Student: The target is an LTD domain-containing protein from Schleiferiaceae, possibly just one domain of it, and the binder is a nanobody.

Target: MKIATASLIALIALSSCLKDRKLPIDQGTNPPPPPVRDTVSLLQSNTLRINELVASSSNLSDEFGQNSDWVEIFNPSNTSWVKVTAGKTFLSDSKGNPTKYAFTRDWYIPPRGFLIVFCNSRSSEGQFINTSFGLSSAGEDFVISFQESPSSPLVRVDEMSYAPYDFTKSIGLRPDGTGTTYYEMVMTPNAPNQ

Starting nanobody: QVQLQESGGGLVQAGGSLRLSCAASAAGLVIQYMGWYRQAPGKERAAAAAAYSDGDTDAADSVKGRFTISRDNAKNTVYLQMNSLKPEDTAVYYCAAAVNSLVPYFYWGQGTQVTVSS

The predicted pose of the binder on its target:
């Protein structure tokens, strides 16, 4: 208790002594879009794509130190940013319950950019996005949905189903964001599918 | 560990020019875009120009024709050539980079002051 308190006081005092420095304030946030490119905030079918999915034997560690299942979401636009709006954008592992996890932060995805989501049941958005569910290696669904207001129709932005597959691999669209057929492939988080 | 280092700011007379540089170190990570933002006294930070890794660029209407952004992908460095400077261009100019590290995660430099005297 006292050691932690002393450490906090020392950090605060150090920040105070750096008056001639401009400290970065917004580190770790998503950047705002550039002034010229359009930003799409009303999501429709295929505005975002489920590009790659790993339901077992993940190659990525989440912010809790665990290798967790993940999904790569892709913005297929060459020209527009996409805004993922908190409270209006949802993820699910079930087509029958498409709003299982609601985003709690706004995220901006640049043209042809990626957004990795960990399906680790932690239900939080800190360093990374952590859904309220995991993925089944026995197969299930993944759904991205959007609802502009509670009275608006729910839009299924993208959805897919998968069966058991080779767990040393991922399944993904090839080329990125193209079609609806998922192929077993080498895991390529935040990179073009092979 | 992403670090951004700006340089090239200073005092210049109206009608003059400055060139800003920003070097990014991102140790094996892909930098999706780099851009310049500015914050004038009493105002919020606003985007001025951006350069993507594929060579595309954006610029705010208020600086089009006067500011030119360019990017050297081999050096992860972006440049802002500012011509025909006006007193209203006086601001702290910040470099920012969007890094593909699982999410589009972004980093700022410390800022460089540009002061345009009338």
């Amino acid at each position: 208790m006292k050691i932690a308190t002393a450490s906090l006081i020392a950090l605060i005092a150090l920040s105070s002594c750096l008056k001639d420095r401009k400290l970065p304030i917004d580190q770790g946030t998503n950047p705002p879009p550039p002034p010229v490119r359009d930003t799409v905030s009303l999501l429709q079918s295929n505005t975002l794509r489920i590009n790659e999915l790993v339901a077992s034997s993940s190659n990525l560690s989440d912010e809790f130190g665990q290798n967790s299942d993940w999904v790569e979401i892709f913005n297929p636009s060459n020209t527009s940013w996409v805004k993922v709006t908190a409270g209006k954008t949802f993820l699910s592992d079930s087509k029958g319950n498409p709003t299982k996890y609601a985003f709690t932060r706004d995220w901006y995805i640049p043209p042809r950019g990626f957004l990795i989501v960990f399906c680790n049941s932690r239900s939080s958005e800190g360093q990374f996005i952590n859904t309220s569910f995991g993925l089944s290696s026995a197969g299930e669904d993944f759904v991205i949905s959007f609802q502009e207001s509670p009275s608006s129709p729910l839009v299924r932005v993208d959805e897919m189903s998968y069966a058991p597959y080779d767990f040393t691999k991922s399944i993904g669209l090839r080329p990125d964001g193209t079609g609806t057929t998922y192929y077993e492939m080498v895991m390529t988080p935040n990179a073009p599918n092979q | 560990q992403v670090q951004l280092q700006e340089s090239g700011g200073g005092l210049v007379q109206a009608g003059g020019s400055l060139r800003l540089s920003c070097a990014a170190s991102a140790a094996g990570l892909v930098i999706q875009y780099m851009g310049w933002y500015r914050q004038a006294p009493g105002k919020e930070r606003a985007a001025a120009a951006a350069a993507y890794s594929d060579g595309d660029t954006d610029a705010a209407d208020s600086v089009k024709g006067r500011f030119t952004i360019s990017r050297d992908n081999a050096k992860n460095t972006v440049y802002l050539q500012m011509n025909s400077l006006k007193p209203e261009d006086t601001a702290v100019y910040y470099c920012a980079a969007a890094v593909n590290s699982l999410v589009p995660y972004f980093y700022w430099g410390q800022g460089t002051q540009v002061t345009v005297s009338s």

How does it sit?

Tutor: Numbering runs sequentially along each chain, without an antibody scheme. The structures are computed, and every effect comes from comparing predicted interfaces, not from measurement.

The binder's CDR3 lies along a target strand, where Leu102 hydrogen-bonds backbone to backbone with the target's Ile116 and nestles among Leu60, Phe118 and Phe128. The binder's Phe106 meets a proline-rich target loop. In CDR1, Tyr33 rests on the target's Trp81, and in CDR2, Asp56 and Asp58 form salt bridges with the target's Arg37.

Student: What happens with aspartate 56 to asparagine and leucine 102 to isoleucine?

Tutor: That is a predicted gain, and the variant becomes the incumbent. Ile102 keeps leucine's hydrophobic partners and backbone bond. Asn56, now neutral, gives up the salt bridge and only grazes the target's Asn78 and Arg112. The pose shifts, and the binder's Gln32 and Ser101 gain hydrogen bonds to the target's Asn190. Neither mutation can take the credit alone.

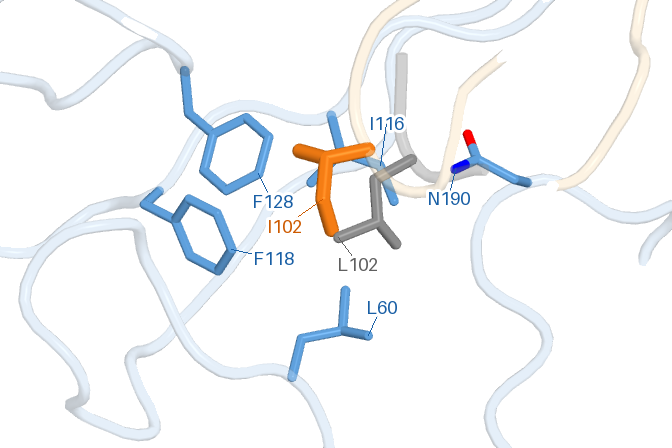
Leucine 102 to isoleucine, with the old side chain gray, the new one orange, and the target's Leu60, Ile116, Phe118 and Phe128 blue. The close-ups each come from a single predicted structure, whose polar contacts are dashed; some don't hold up in repeat predictions, and the text doesn't count them.

Student: And tyrosine 52 to tryptophan with proline 104 to phenylalanine?

Tutor: The variant comes out far behind in the prediction, with no reliable pose. Tyr52 in CDR2 rests on the target's Pro111, while Pro104 in CDR3 touches Pro110 and bonds through its backbone to Asn30. Either larger ring might crowd the interface, and losing proline may loosen the loop.

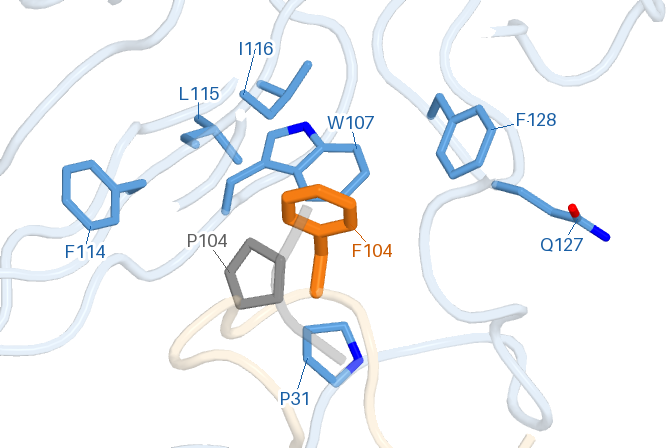
Proline 104 to phenylalanine, shown with the target's Trp107, Phe114 and Leu115.

Student: How about valine 30 to glutamate and proline 104 to glutamate?

Tutor: Computed binding goes down sharply, and the model cannot place the binder with confidence. Val30 in CDR1 only brushes the target's Asn190, so I suspect the proline, replaced in the previous variant too. The added charges could also be responsible.

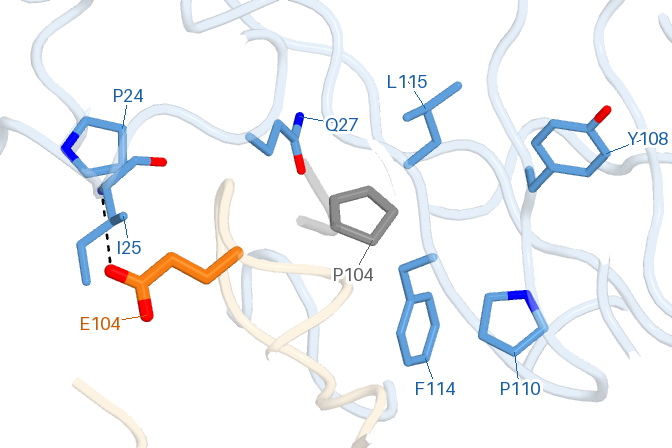
Proline 104 to glutamate, shown with the target's Tyr108, Pro110 and Phe114.

Student: What about isoleucine 102 to glycine and tyrosine 105 to glycine?

Tutor: A large predicted loss, without a dependable pose. Glycine removes the side chain filling the target's hydrophobic patch around Phe118, as well as the ring that lies on its Gly28 and Thr29 and bonds to the Gln127 backbone. CDR3 probably becomes floppier too.

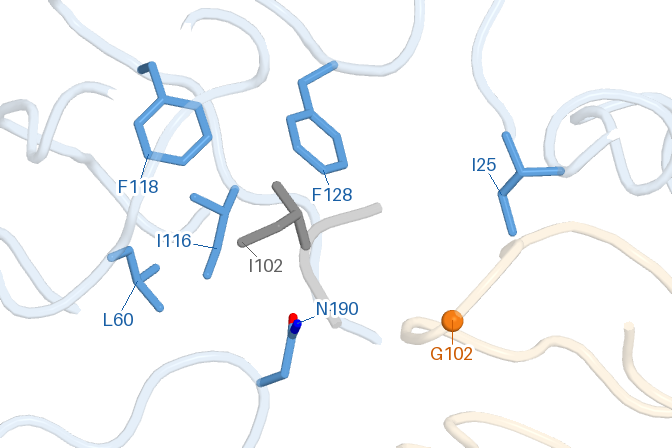
Isoleucine 102 to glycine, laid onto the earlier design's pose, with the target's Leu60, Ile116, Phe118 and Phe128.

Student: Phenylalanine 106 to arginine, on its own?

Tutor: By the model it is far less likely to bind, and no convincing pose emerges. Phe106 in CDR3 sits against the target's Pro32, Pro33, Trp81 and Tyr108. These rings suit an aromatic partner and presumably offer little to compensate for burying a charge.

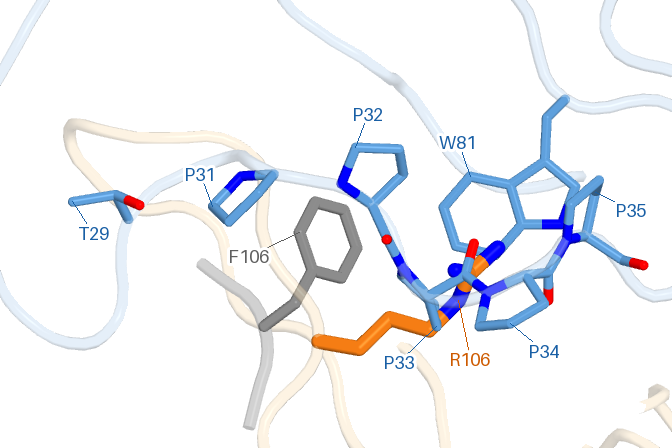
Phenylalanine 106 to arginine, laid onto the earlier design's pose, with the target's Pro32, Pro33 and Trp81.

Student: What do aspartate 54 to tyrosine and isoleucine 102 to phenylalanine do?

Tutor: That variant is predicted to bind worse. In CDR2, Tyr54 trades a salt bridge with the target's Arg112 for hydrogen bonds to Arg112 and Asp176 and packing on Phe74 and Phe114. The pose shifts, and Phe102 leaves the Ile116 strand for the target's prolines and Trp81. The new contacts apparently fail to repay the loss of the old arrangement.

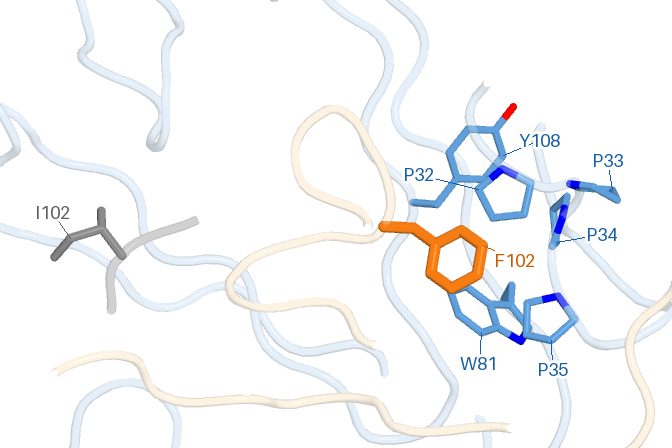
Isoleucine 102 to phenylalanine, with the old binder laid onto the new pose, beside the target's Pro32, Pro34, Pro35 and Trp81.

Student: And tyrosine 33 to arginine with phenylalanine 106 to histidine?

Tutor: It falls far behind in the prediction, and its placement is uncertain. Both original rings lean on the target's Trp81, and Tyr33 also covers Pro110. Charged arginine and the smaller, more polar histidine probably match this surface poorly, though their effects cannot be separated.

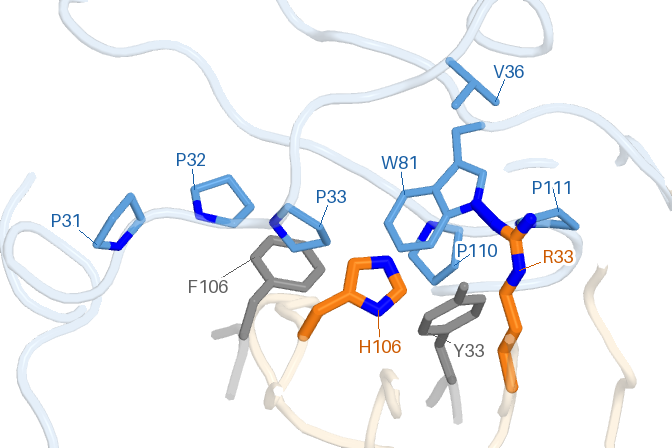
Tyrosine 33 to arginine and phenylalanine 106 to histidine, with the target's Pro32, Pro33, Trp81 and Pro110.

Student: What about tyrosine 52 to phenylalanine?

Tutor: Computed binding is essentially unchanged, so the incumbent stays. The ring still rests on the target's Pro111, suggesting the hydroxyl adds little. The binder's Gln32 loses its bond to the target's Asn190 at no evident cost.

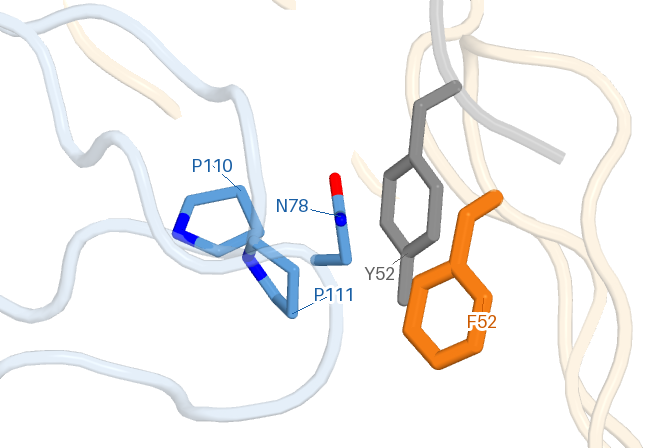
Tyrosine 52 to phenylalanine, with the target's Asn78, Pro110 and Pro111.

Student: Isoleucine 102 to tryptophan with phenylalanine 106 to isoleucine?

Tutor: This gives a predicted loss. Trp102 keeps the hydrophobic patch and backbone bond and extends to the target's Pro189 and Asn190, so a large ring can fit. Ile106 holds on to Pro32 and Trp81 but loses Asn30, Pro33 and Tyr108. That thinner packing may outweigh tryptophan's extra reach.

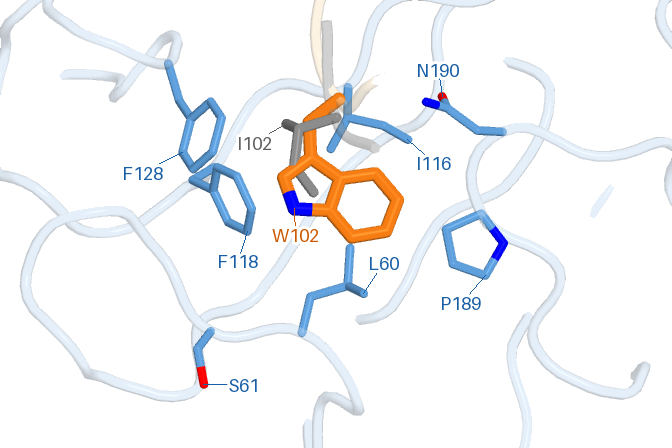
Isoleucine 102 to tryptophan, with the target's Leu60, Phe118, Phe128, Pro189 and Asn190.

Student: How does aspartate 54 to glutamate fare?

Tutor: It comes out about level in the prediction and is not kept. Glu54 still touches the target's Arg112, but loses the salt bridge and approaches the like-charged Asp176. A new bond from the binder's Asn56 to the target's Asn78 backbone may compensate.

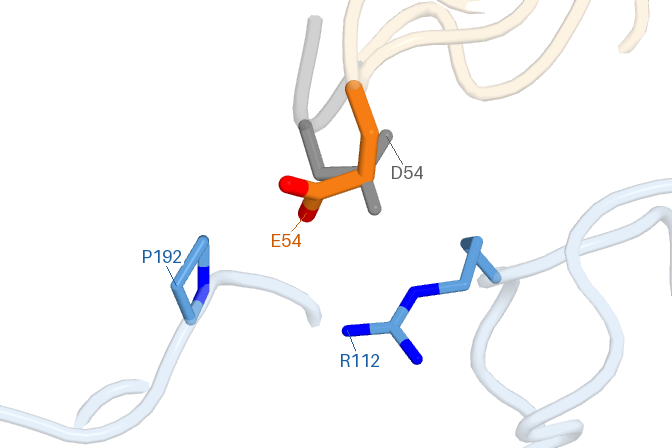
Aspartate 54 to glutamate, with the target's Arg112 and Pro192.

Student: And tyrosine 52 to threonine?

Tutor: It is predicted to bind much better and becomes the incumbent. Thr52 still touches the target's Pro111, which the binder's Tyr33 now reaches too. The binder's Gln32 moves from the target's Asn190 to Arg112, packing there and bonding to its backbone, while Tyr105 loses its bond to the target's Gln127. A smaller side chain plausibly lets CDR1 settle in, which would also explain why phenylalanine made no difference.

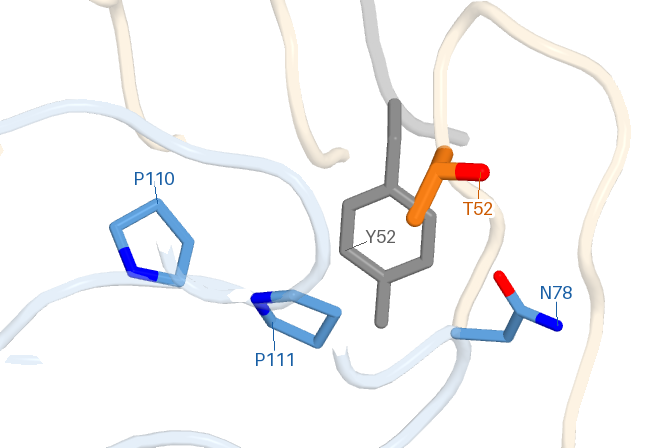
Tyrosine 52 to threonine, with the target's Asn78, Pro110 and Pro111.

Student: What about valine 103 to alanine and phenylalanine 106 to glutamine?

Tutor: Computed binding drops steeply, leaving no trustworthy pose. Val103 in CDR3 contacts the target's Trp107 and Leu115, and Phe106 covers Pro31 through Pro33 and Trp81. Shrinking one and making the other polar likely strips away hydrophobic packing at both sites.

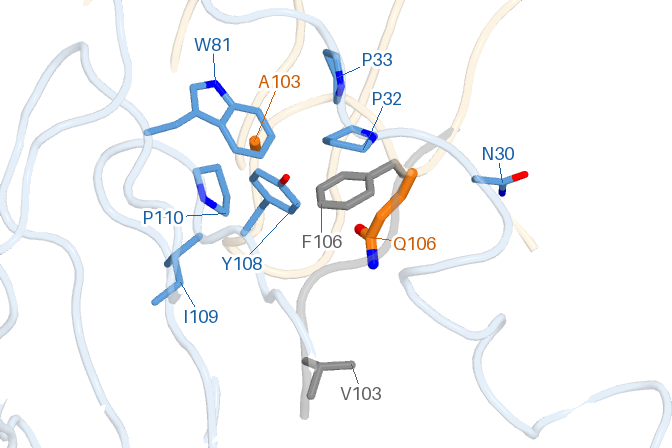
Valine 103 to alanine and phenylalanine 106 to glutamine, laid onto the earlier design's pose, with the target's Pro32, Pro33, Trp81 and Tyr108.

Student: Tyrosine 33 to tryptophan with aspartate 58 to tyrosine?

Tutor: The predicted loss is large. Trp33 retains the packing on the target's Trp81, Pro110 and Pro111, but not tyrosine's hydrogen bond to Trp81. Asp58 lies against the target's Val36, Arg37 and Thr79 and forms a salt bridge with Arg37, whereas Tyr58 merely skims Val36 and Asp38. Either lost polar contact could matter.

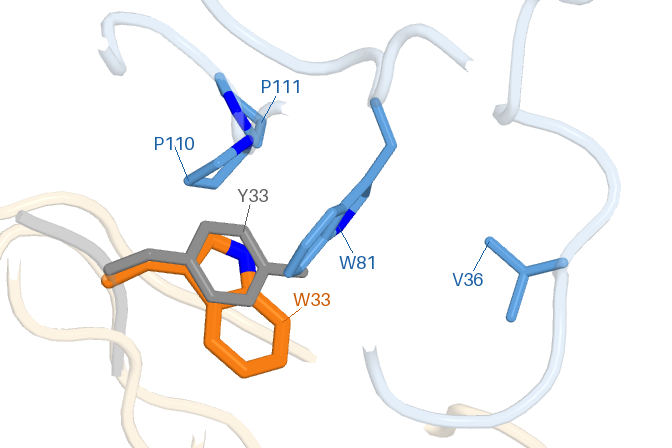
Tyrosine 33 to tryptophan, with the target's Trp81, Pro110 and Pro111.

Student: And tyrosine 33 to isoleucine, again with aspartate 58 to tyrosine?

Tutor: This too is much less likely to bind, by the model, and its pose is unresolved. Isoleucine has neither ring nor hydroxyl to offer the target's Trp81, and tyrosine cannot pair with Arg37's charge. The shared mutation casts suspicion on position 58, but both variants also remove Tyr33.

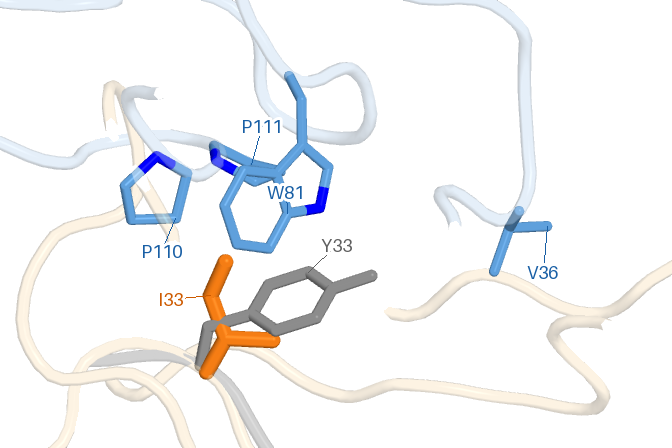
Tyrosine 33 to isoleucine, laid onto the earlier design's pose, with the target's Trp81, Pro110 and Pro111.

Student: What about asparagine 100 to serine and tyrosine 105 to arginine?

Tutor: The pair comes out ahead in the prediction and becomes the incumbent. In CDR3, Asn100 bonds to the target's Phe114 backbone; the shorter Ser100 instead bonds to Asn190 through side chain and backbone, and the binder's Gln32 takes over Phe114. Arg105 exchanges tyrosine's packing on the target's Pro24 and Asp26 for a hydrogen bond to the Gln127 backbone. This rearranged network may explain the gain, though neither mutation is isolated.

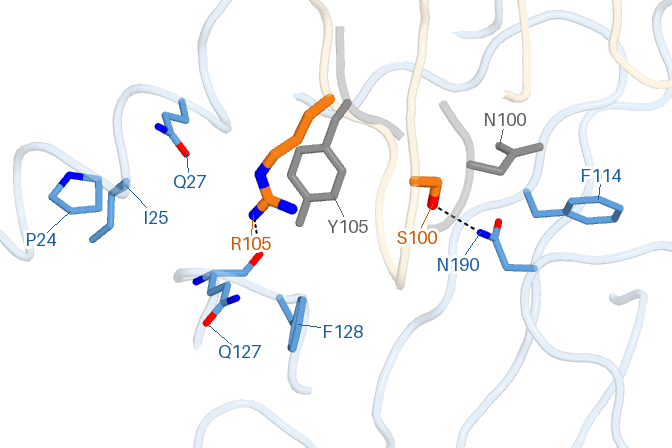
Asparagine 100 to serine and tyrosine 105 to arginine, with the target's Phe114, Gln127 and Asn190.

Student: Which design is best overall?

Tutor: That one, carrying Thr52, Asn56, Ser100, Ile102 and Arg105. It is predicted to bind far better than the start, with a confidently modelled interface.

Final nanobody: QVQLQESGGGLVQAGGSLRLSCAASAAGLVIQYMGWYRQAPGKERAAAAAATSDGNTDAADSVKGRFTISRDNAKNTVYLQMNSLKPEDTAVYYCAAAVSSIVPRFYWGQGTQVTVSS

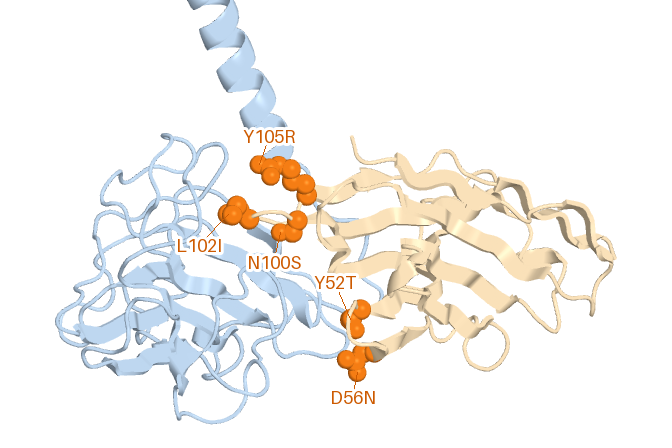
The whole final complex, with the target pale blue, the binder pale orange, and side chains that differ from the start as orange spheres.

Student: So what does this target want from a binder?

Tutor: The predictions favor a hydrophobic CDR3 core: Ile102 in the target's Leu60, Ile116, Phe118 and Phe128 patch, Val103 on Trp107 and Leu115, Pro104 on Pro110, and Phe106 against the proline-rich loop and Trp81. Around it, they favor Tyr33 on the target's Trp81, a small threonine at 52, acids at 54 and 58 facing the target's Arg112 and Arg37, and hydrogen-bonding side chains at 100 and 105.

They argue against charge at 106 and bulky rings at 52. More tentatively, because those mutations came in pairs, they disfavor glycines at 102 and 105 and replacing Tyr33, Asp58 or Pro104.